# An antibody Fv against a Caulobacter DUF6894 protein

The surface this antibody covers on its target, a DUF6894 domain-containing protein from Caulobacter, spans a helix, neighbouring strands and adjoining loops.

Target: MTTFHFDIDSDGAATTEQVDAADAPAAIRQALLLVSEILRDHALCDHTAISLRISVRSQDEQVVWQGSARGLQPVVEDNDVKDPGETRADRPGSNPL

Starting design: VH: QVQLVQSGAEVKKPGASVKVSCKGSGYTFQFFDIHWVRQAPGQRLEWIGEIDPSDGETKYNQKFKGRVTLTVDISASTAYMELSSLRSEDTAVYYCARPMYPGNPYRPFLIWGQGTLVTVSS VL: DVVMTQSPLSLPVTPGEPASISCRSSQSLLDSNGYTYLNWYLQKPGQSPQLLIYGASNRFSGVPDRFSGSGSGTDFTLKISRVEAEDVGVYYCMQSLQTPYTFGQGTKVEIK

Folding the sequences together gives this model.
């Protein structure tokens, strides 16, 4: 068993977790499980947007794997794409990051 | 299905200790804190403490520090709350709860155990 | 400790009518990042608490839209626009800003 560090940024909230695993592939599988569980908790909330970044670091501080999951609530456009020539010239404002 | 299942009801005498178990299933136990909350009859909910299963780090409500010990067994996906030097005032339903992932700023308790009644009487 | 105070403590309601529950904290629950650490739970008779609202105003999945939360700082409100029989139970606010996390006294909502 060796120690890995998961650096996680979930919707701007940064944390680091220590995870013991046999090797890097085992740590990466645990990171995938964590991503899936965070996504499940988000699906249980009223918010549809998600910004998730995760890095797996070895004891030597080398990043051995990175993942991300990103869901954006689309800027609502009229979905009347059948109207030729009717195109919004600018995007509606979105929330700042 | 994500759930927390607690051990059965206990009857204890004053001065004894009780250990309540909380088994998590349907998720990866080590990534989520476990909180403990109690409710005496007709009283409000009262937070006892929390444990991070990944490193065993605990935080306790000072009201219970010195009498409560929170532990985990990751291999069994089980958290434990041990309360010592029991008094009649400790008669309550004890709950375990899992919050949203630790990075969530609001820390709401999403999943609750079914509760364990601990009765302290002579 | 942050003291949480609810009112009313008992709220009998005619079915179909609105209900409003107040929760006040002894200090602000708003942090410098704009997060508000106020959560609402419902404990139905004989059941464990269940999450209704988190972050003062965000409905948890599956919670009917007749429930809404509002407020910031120290003053918070939970509203039920049209009370139904399944809404009976005790409603608790909880602050999660700092340990020990603390709950209000509870508001018992019942059909009269």
């Amino acid at each position: 068993m060796t120690t890995f560090h998961f650096d996680i940024d979930s919707d701007g909230a940064a944390t680091t977790e220590q995870v013991d695993a046999a090797d890097a592939p085992a740590a990466i599988r645990q990171a995938l499980l964590l991503v899936s569980e965070i996504l499940r908790d988000h699906a249980l909330c009223d918010h549809t947007a998600i910004s998730l970044r995760i890095s797996v670091r070895s004891q030597d501080e080398q990043v051995v794997w990175q993942g991300s999951a990103r869901g954006l609530q689309p800027v609502v456009e009229d979905n009347d794409v059948k109207d030729p020539g009717e195109t919004r010239a600018d995007r509606p404002g979105s929330n700042p990051l | 299905q994500v759930q927390l299942v607690q051990s059965g009801a206990e009857v204890k005498k004053p001065g004894a200790s009780v250990k309540v178990s909380c088994k998590g299933s349907g998720y990866t136990f080590q990534f989520f804190d476990i909180h403990w909350v109690r409710q005496a009859p007709g009283q409000r909910l009262e937070w006892i403490g929390e444990i991070d299963p990944s490193d065993g780090e605990t935080k306790y409500n000072q009201k219970f520090k010195g009498r409560v010990t929170l532990t985990v067994d990751i291999s069994a996906s089980t958290a434990y709350m041990e309360l010592s030097s029991l008094r009649s005032e400790d008669t309550a339903v004890y709950y375990c709860a899992r919050p949203m992932y630790p990075g969530n700023p609001y820390r709401p308790f999403l999943i609750w155990g079914q509760g364990t009644l601990v009765t302290v009487s002579s | 400790d942050v003291v949480m105070t609810q009112s009313p403590l008992s709220l009998p309601v005619t079915p179909g009518e609105p209900a409003s529950i107040s929760c006040r904290s002894s200090q602000s629950l708003l942090d410098s990042n704009g997060y508000t650490y106020l959560n609402w739970y419902l404990q139905k008779p004989g059941q464990s608490p269940q999450l209704l609202i988190y972050g003062a105003s965000n409905r948890f999945s599956g919670v009917p839209d007749r429930f809404s939360g509002s407020g910031s700082g120290t003053d918070f409100t939970l509203k039920i626009s049209r009370v139904e029989a399944e809404d009976v139970g005790v409603y608790y606010c909880m602050q999660s800003l700092q340990t020990p996390y603390t709950f209000g006294q509870g508001t018992k909502v019942e059909i009269k």

All structures and effects on binding described here come from computation, not experiment. Numbering runs sequentially along each chain. Antibody residues are marked heavy or light, and unmarked residues belong to the target. Each candidate is made from the best design so far, called the parent.

## Heavy-chain loops and the light-chain flank

Problem: Evaluate how heavy G103T + heavy L110I, both in CDR-H3, affects the starting design.

Solution: The candidate probably outperforms it by far. The start has no reliably modelled pose, whereas heavy T103 now rests against S10 and heavy I110 against D41. Both side chains are beta-branched and may steady the loop, though their contributions cannot be separated. This becomes the parent.

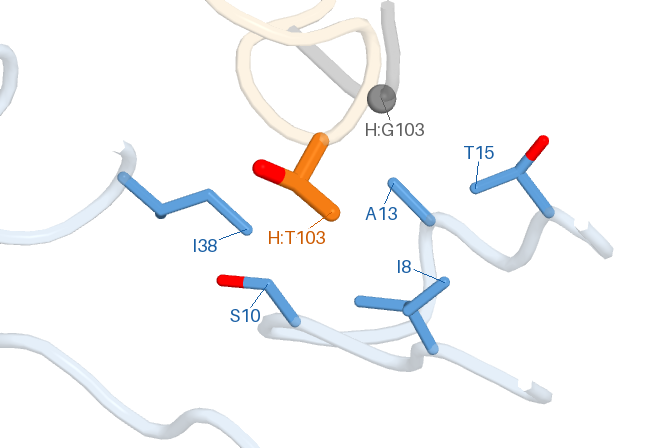
Heavy G103T near S10, A13 and T15, with the old residue gray, the new orange and target residues blue. Each close-up shows one of several predicted models, with close polar atoms joined by dashes; a bond that most other predictions lack is treated as absent in the text.

Problem: Does heavy M100V + heavy Y101A, in CDR-H3, strengthen or weaken the complex?

Solution: It is predicted to weaken it. Methionine reaches D41 and C45, valine only D41. Tyrosine lies against I8, T15, E17, L34 and I38 and hydrogen-bonds to E17. In a shifted pose, alanine keeps only I38, adding packing and a backbone hydrogen bond with D41. The smaller pair probably leaves too much surface uncovered.

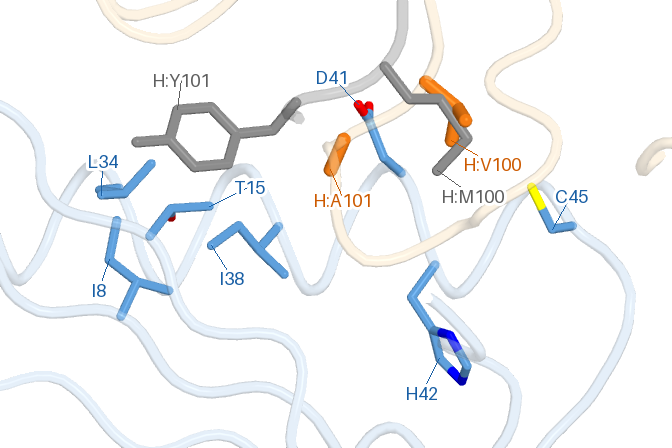
Heavy M100V + heavy Y101A with I8, L34, I38, D41 and C45.

Problem: Is heavy F31R + heavy Y101N a better binder than the parent?

Solution: No, it is predicted to be far poorer. In the parent, heavy F31 of CDR-H1 covers F6, E17, V19 and L34. With both rings gone, no dependable pose emerges, plausibly because polar side chains suit this largely hydrophobic patch badly.

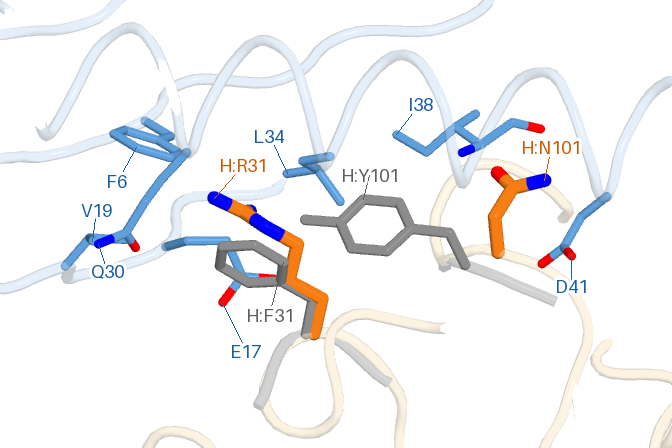
Heavy F31R + heavy Y101N laid onto the parent's pose, near F6, E17, V19 and L34.

Problem: Which way does affinity move with heavy R98Q + light R59P?

Solution: Sharply downward, by prediction. The parent's heavy R98, in CDR-H3, forms a salt bridge with D41, and light R59, in CDR-L2, hydrogen-bonds backbone to backbone with D46. The candidate cannot be placed reliably. Glutamine lacks the charge and proline constrains the backbone, so either could be responsible.

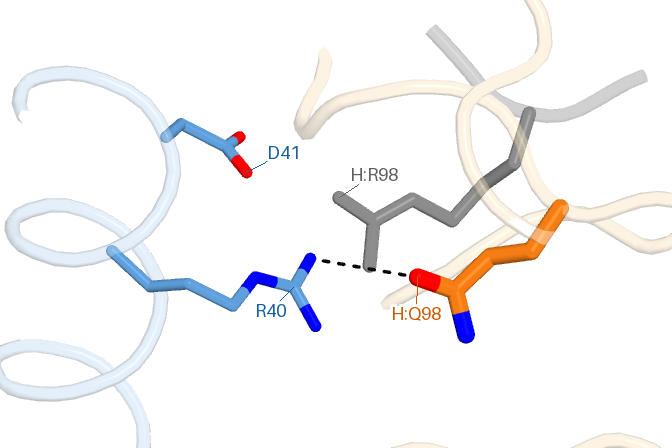
Heavy R98Q beside R40 and D41.

## Where CDR-H3 meets strands and helix

Problem: Is heavy Y101F likely to strengthen binding?

Solution: No, weaker binding is expected. Phenylalanine keeps tyrosine's packing partners but lacks the hydroxyl that bonds to E17. New contacts elsewhere, framework heavy V2 with R40 and heavy T103 with A13, do not compensate. This lone replacement suggests that the hydrogen bond matters.

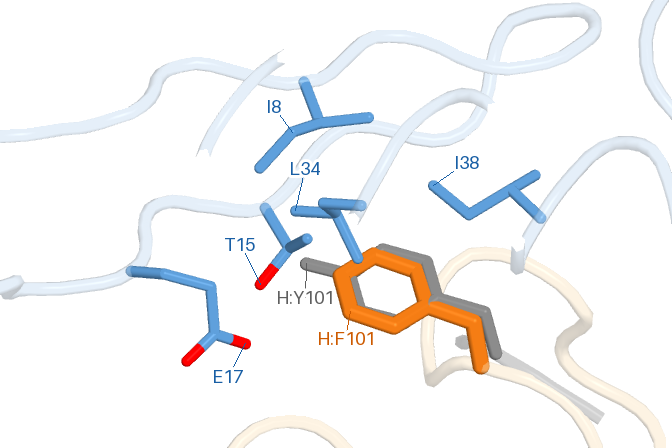
Heavy Y101F among I8, T15, E17, L34 and I38.

Problem: Is heavy Q30R + heavy M100R predicted to improve on the parent?

Solution: No, they come out roughly equal. Heavy position 30, in CDR-H1, only grazes the target with either residue. Heavy R100 retains methionine's contacts with D41 and C45, perhaps because its long, flexible stem packs similarly. The pose shifts and heavy V2 and heavy T103 gain contacts, without net benefit, so the parent stays.

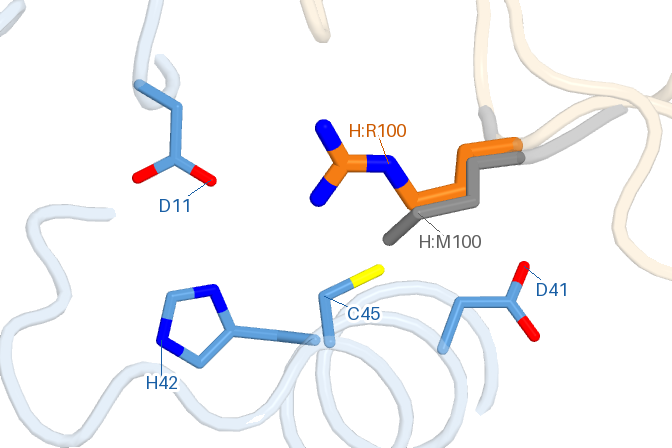
Heavy M100R near D41, H42 and C45, with the parent laid onto the new pose.

Problem: Evaluate heavy Y101H + heavy I110M against the parent.

Solution: It probably underperforms. Histidine keeps the E17 hydrogen bond and touches L34 and I38, but misses I8 and T15. Methionine adds L44 to the D41 contact. As the pose moves, heavy F31 leaves F6 and V19, so reduced coverage of the strands is a plausible cause.

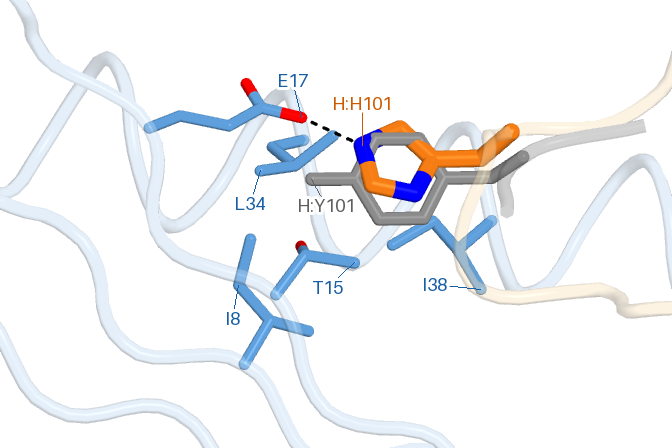
Heavy Y101H with I8, T15, E17, L34 and I38.

Problem: Does heavy M100Y strengthen or weaken the complex?

Solution: It weakens the modelled complex. Tyrosine retains D41 and C45 and adds packing and hydrogen bonds with H42, while further contacts form elsewhere. These gains do not explain the result; a rigid ring may carry a cost in strain or desolvation.

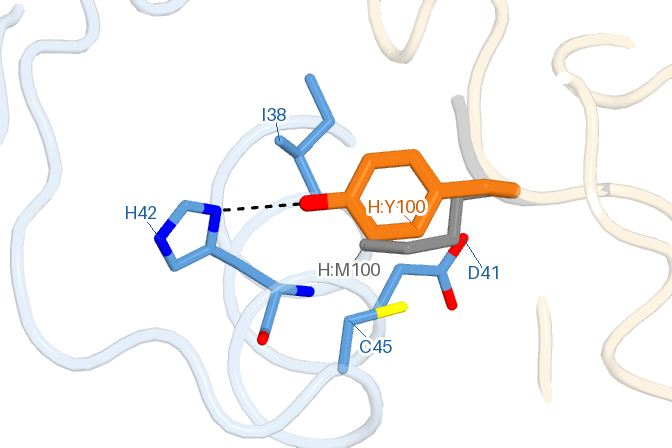
Heavy M100Y beside I38, D41, H42 and C45.

Problem: Is the heavy P102K version a better binder than the parent?

Solution: Yes, it is predicted to be better. Proline at this CDR-H3 position makes no lasting contact, whereas lysine lies along T15 and forms a salt bridge with E17. Heavy V2 also gains R40 and heavy T103 gains A13, but poorer candidates share those contacts, making the charge pairing the likelier explanation. The replacement is carried forward.

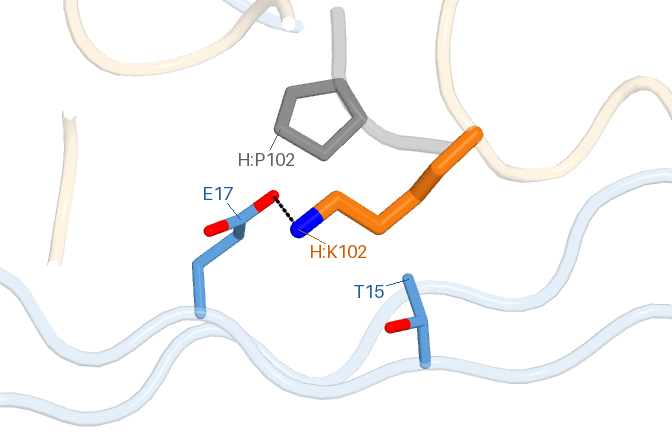
Heavy P102K with T15 and E17.

## The rim and centre of the interface

Problem: In which direction does affinity move with heavy Y106W + light Y35W?

Solution: Predicted affinity stays about level. Neither tyrosine, in CDR-H3 or CDR-L1, engages the target steadily. Both tryptophans reach P92 near the target's C-terminus, while heavy F31 loses E17. Touching a possibly mobile tail may be worth little, and neither replacement is kept.

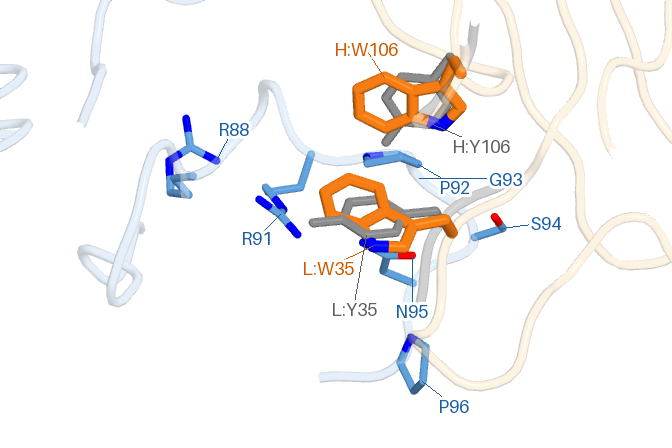
Heavy Y106W + light Y35W near R91, P92 and G93.

Problem: Is heavy Q30S + heavy Y101R likely to strengthen binding?

Solution: No, much weaker binding is expected. Serine gives up glutamine's faint contacts. Arginine forms a salt bridge with E17 and retains L34 and I38, but loses I8 and T15. Despite some gains elsewhere, heavy F31 leaves E17 and V19, and heavy I110 leaves D41. Charge seems a poor substitute for the ring, although serine may share the blame.

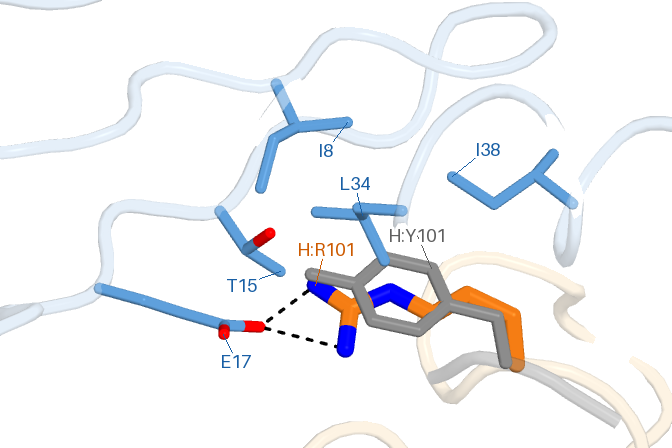
Heavy Y101R among I8, T15, E17, L34 and I38.

Problem: Is heavy N104T + heavy P108F, in CDR-H3, predicted to be an improvement?

Solution: Yes, an improvement. Neither original residue holds a steady contact; now threonine brushes H42 and phenylalanine sits against C45. In the shifted pose, heavy F32 gains L34, heavy M100 gains H42 and heavy T103 gains T15. Broader packing probably helps, though neither replacement is tested alone. Both enter the parent.

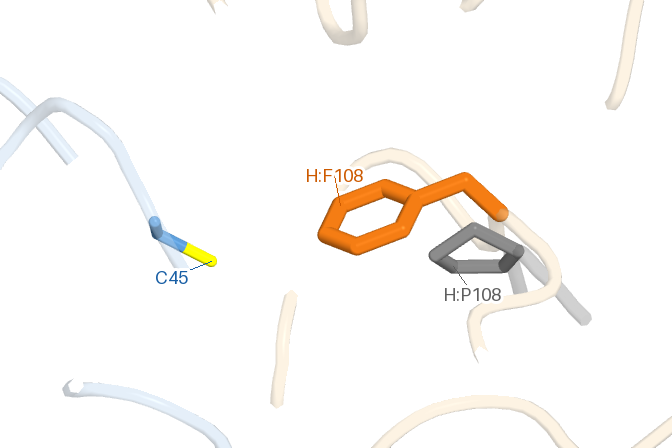
Heavy P108F beside C45.

## Around the end of the helix

Problem: Evaluate how heavy D55K + heavy M100R compares with the parent.

Solution: It probably matches the parent, which is retained. Lysine in CDR-H2 hydrogen-bonds to the T16 backbone, where aspartate has no steady partner. Arginine keeps D41 and C45 but loses H42. The pose shifts, with heavy S54 bonding to E17, heavy T103 trading S10 for A14, and light R59 releasing D46. Gains and losses appear to cancel.

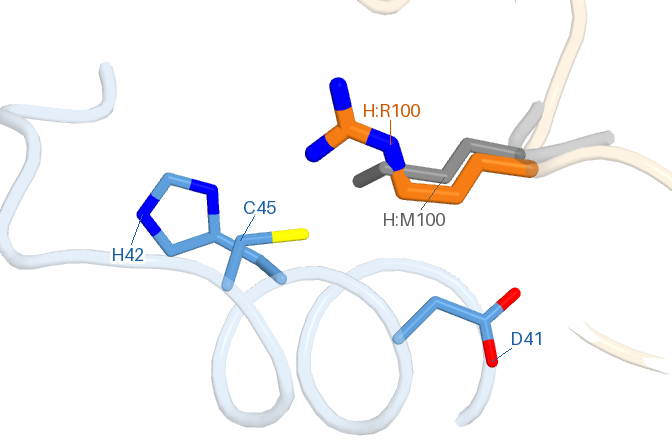
Heavy M100R with D41, H42 and C45.

Problem: Does heavy M100G strengthen or weaken the complex?

Solution: It is computed to weaken it. Glycine merely skims D41, giving up methionine's packing across D41, H42 and C45. The pose moves and light R59 loses its D46 bond, although heavy Q30 gains one to the target's Q30. A side chain seems necessary to fill this space.

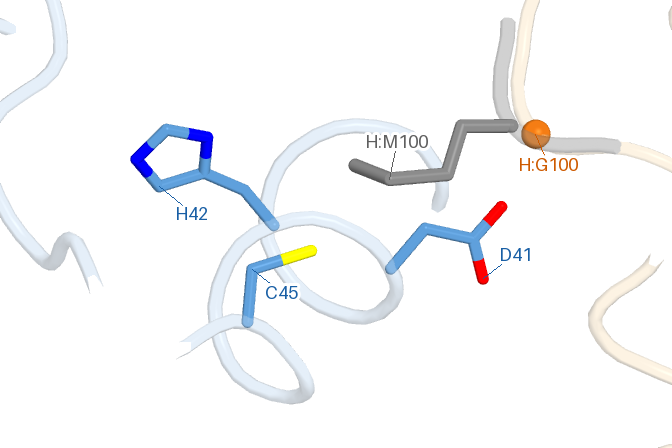
Heavy M100G near D41, H42 and C45.

Problem: Does heavy M100F + heavy T104L make a better binder than the parent?

Solution: No, it is predicted to be poorer. Phenylalanine keeps D41 and C45 but loses H42, which leucine now contacts more fully than threonine. Heavy T103 loses S10, heavy F108 loses C45 and light R59 loses D46. The added bulk may displace these neighbours.

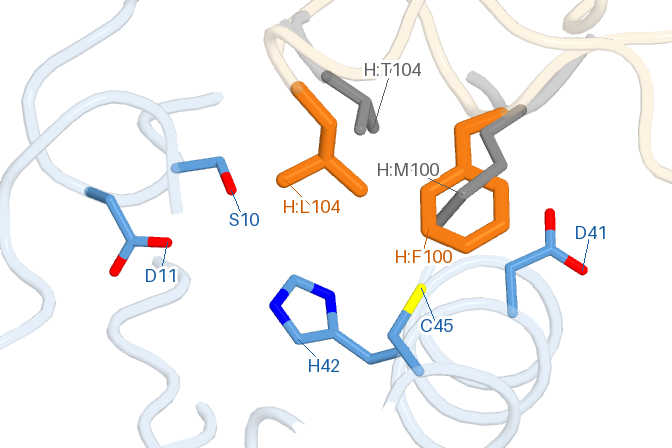
Heavy M100F + heavy T104L with S10, D41, H42 and C45.

Problem: Which way does affinity move with heavy R98I + light N58Y?

Solution: Downward, by prediction. Isoleucine forfeits the D41 salt bridge, and tyrosine in CDR-L2 loses asparagine's hydrogen bond and packing with H47. Neither finds a steady partner, and the shifted pose exchanges several other contacts. Losing the polar pairings probably hurts, but their shares are unknown.

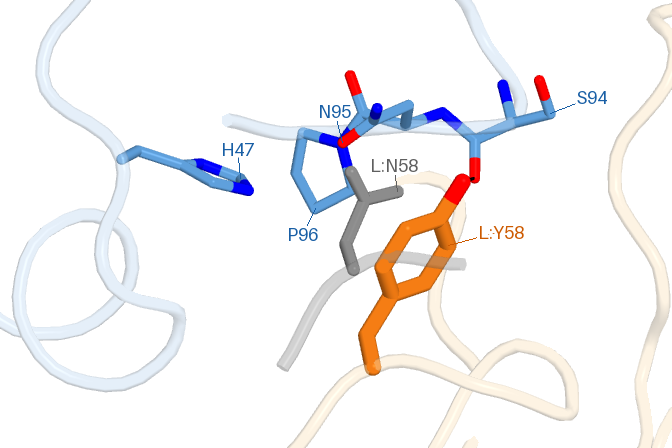
Light N58Y near H47, S94, N95 and P96.

## The whole interface

The best design carries heavy P102K + heavy G103T + heavy N104T + heavy P108F + heavy L110I. It has a confidently modelled interface and is predicted to bind far better than the start.

Final design: VH: QVQLVQSGAEVKKPGASVKVSCKGSGYTFQFFDIHWVRQAPGQRLEWIGEIDPSDGETKYNQKFKGRVTLTVDISASTAYMELSSLRSEDTAVYYCARPMYKTTPYRFFIIWGQGTLVTVSS VL: DVVMTQSPLSLPVTPGEPASISCRSSQSLLDSNGYTYLNWYLQKPGQSPQLLIYGASNRFSGVPDRFSGSGSGTDFTLKISRVEAEDVGVYYCMQSLQTPYTFGQGTKVEIK

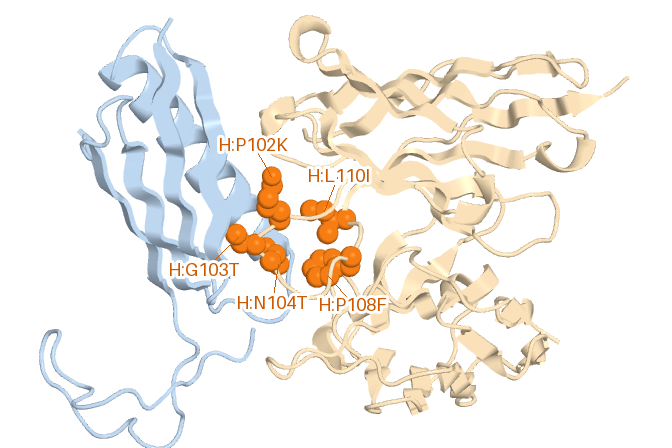
The final complex, with the target pale blue, the binder pale orange and side chains that differ from the start as orange spheres.

The predictions favor aromatic cover where strands meet helix: phenylalanines at heavy 31 and 32, and especially tyrosine at heavy 101, whose hydroxyl reaches E17. They also favor positive charges facing the acids, heavy K102 at E17 and, less certainly, heavy R98 at D41. Heavy 100 suits a long, flexible side chain, with methionine retained and arginine apparently tolerated.

Heavy T103, heavy F108 and heavy I110 extend the packing, although each arrives in a pair. Heavy T28 hydrogen-bonds to E37, while light N58, light R59 and their neighbours hold the stretch from L44 to H47.

The predictions argue against replacing heavy Y101, putting small or aromatic residues at heavy 100, or sacrificing the polar pairings around the helix end. Extra contacts alone do not guarantee better predicted binding.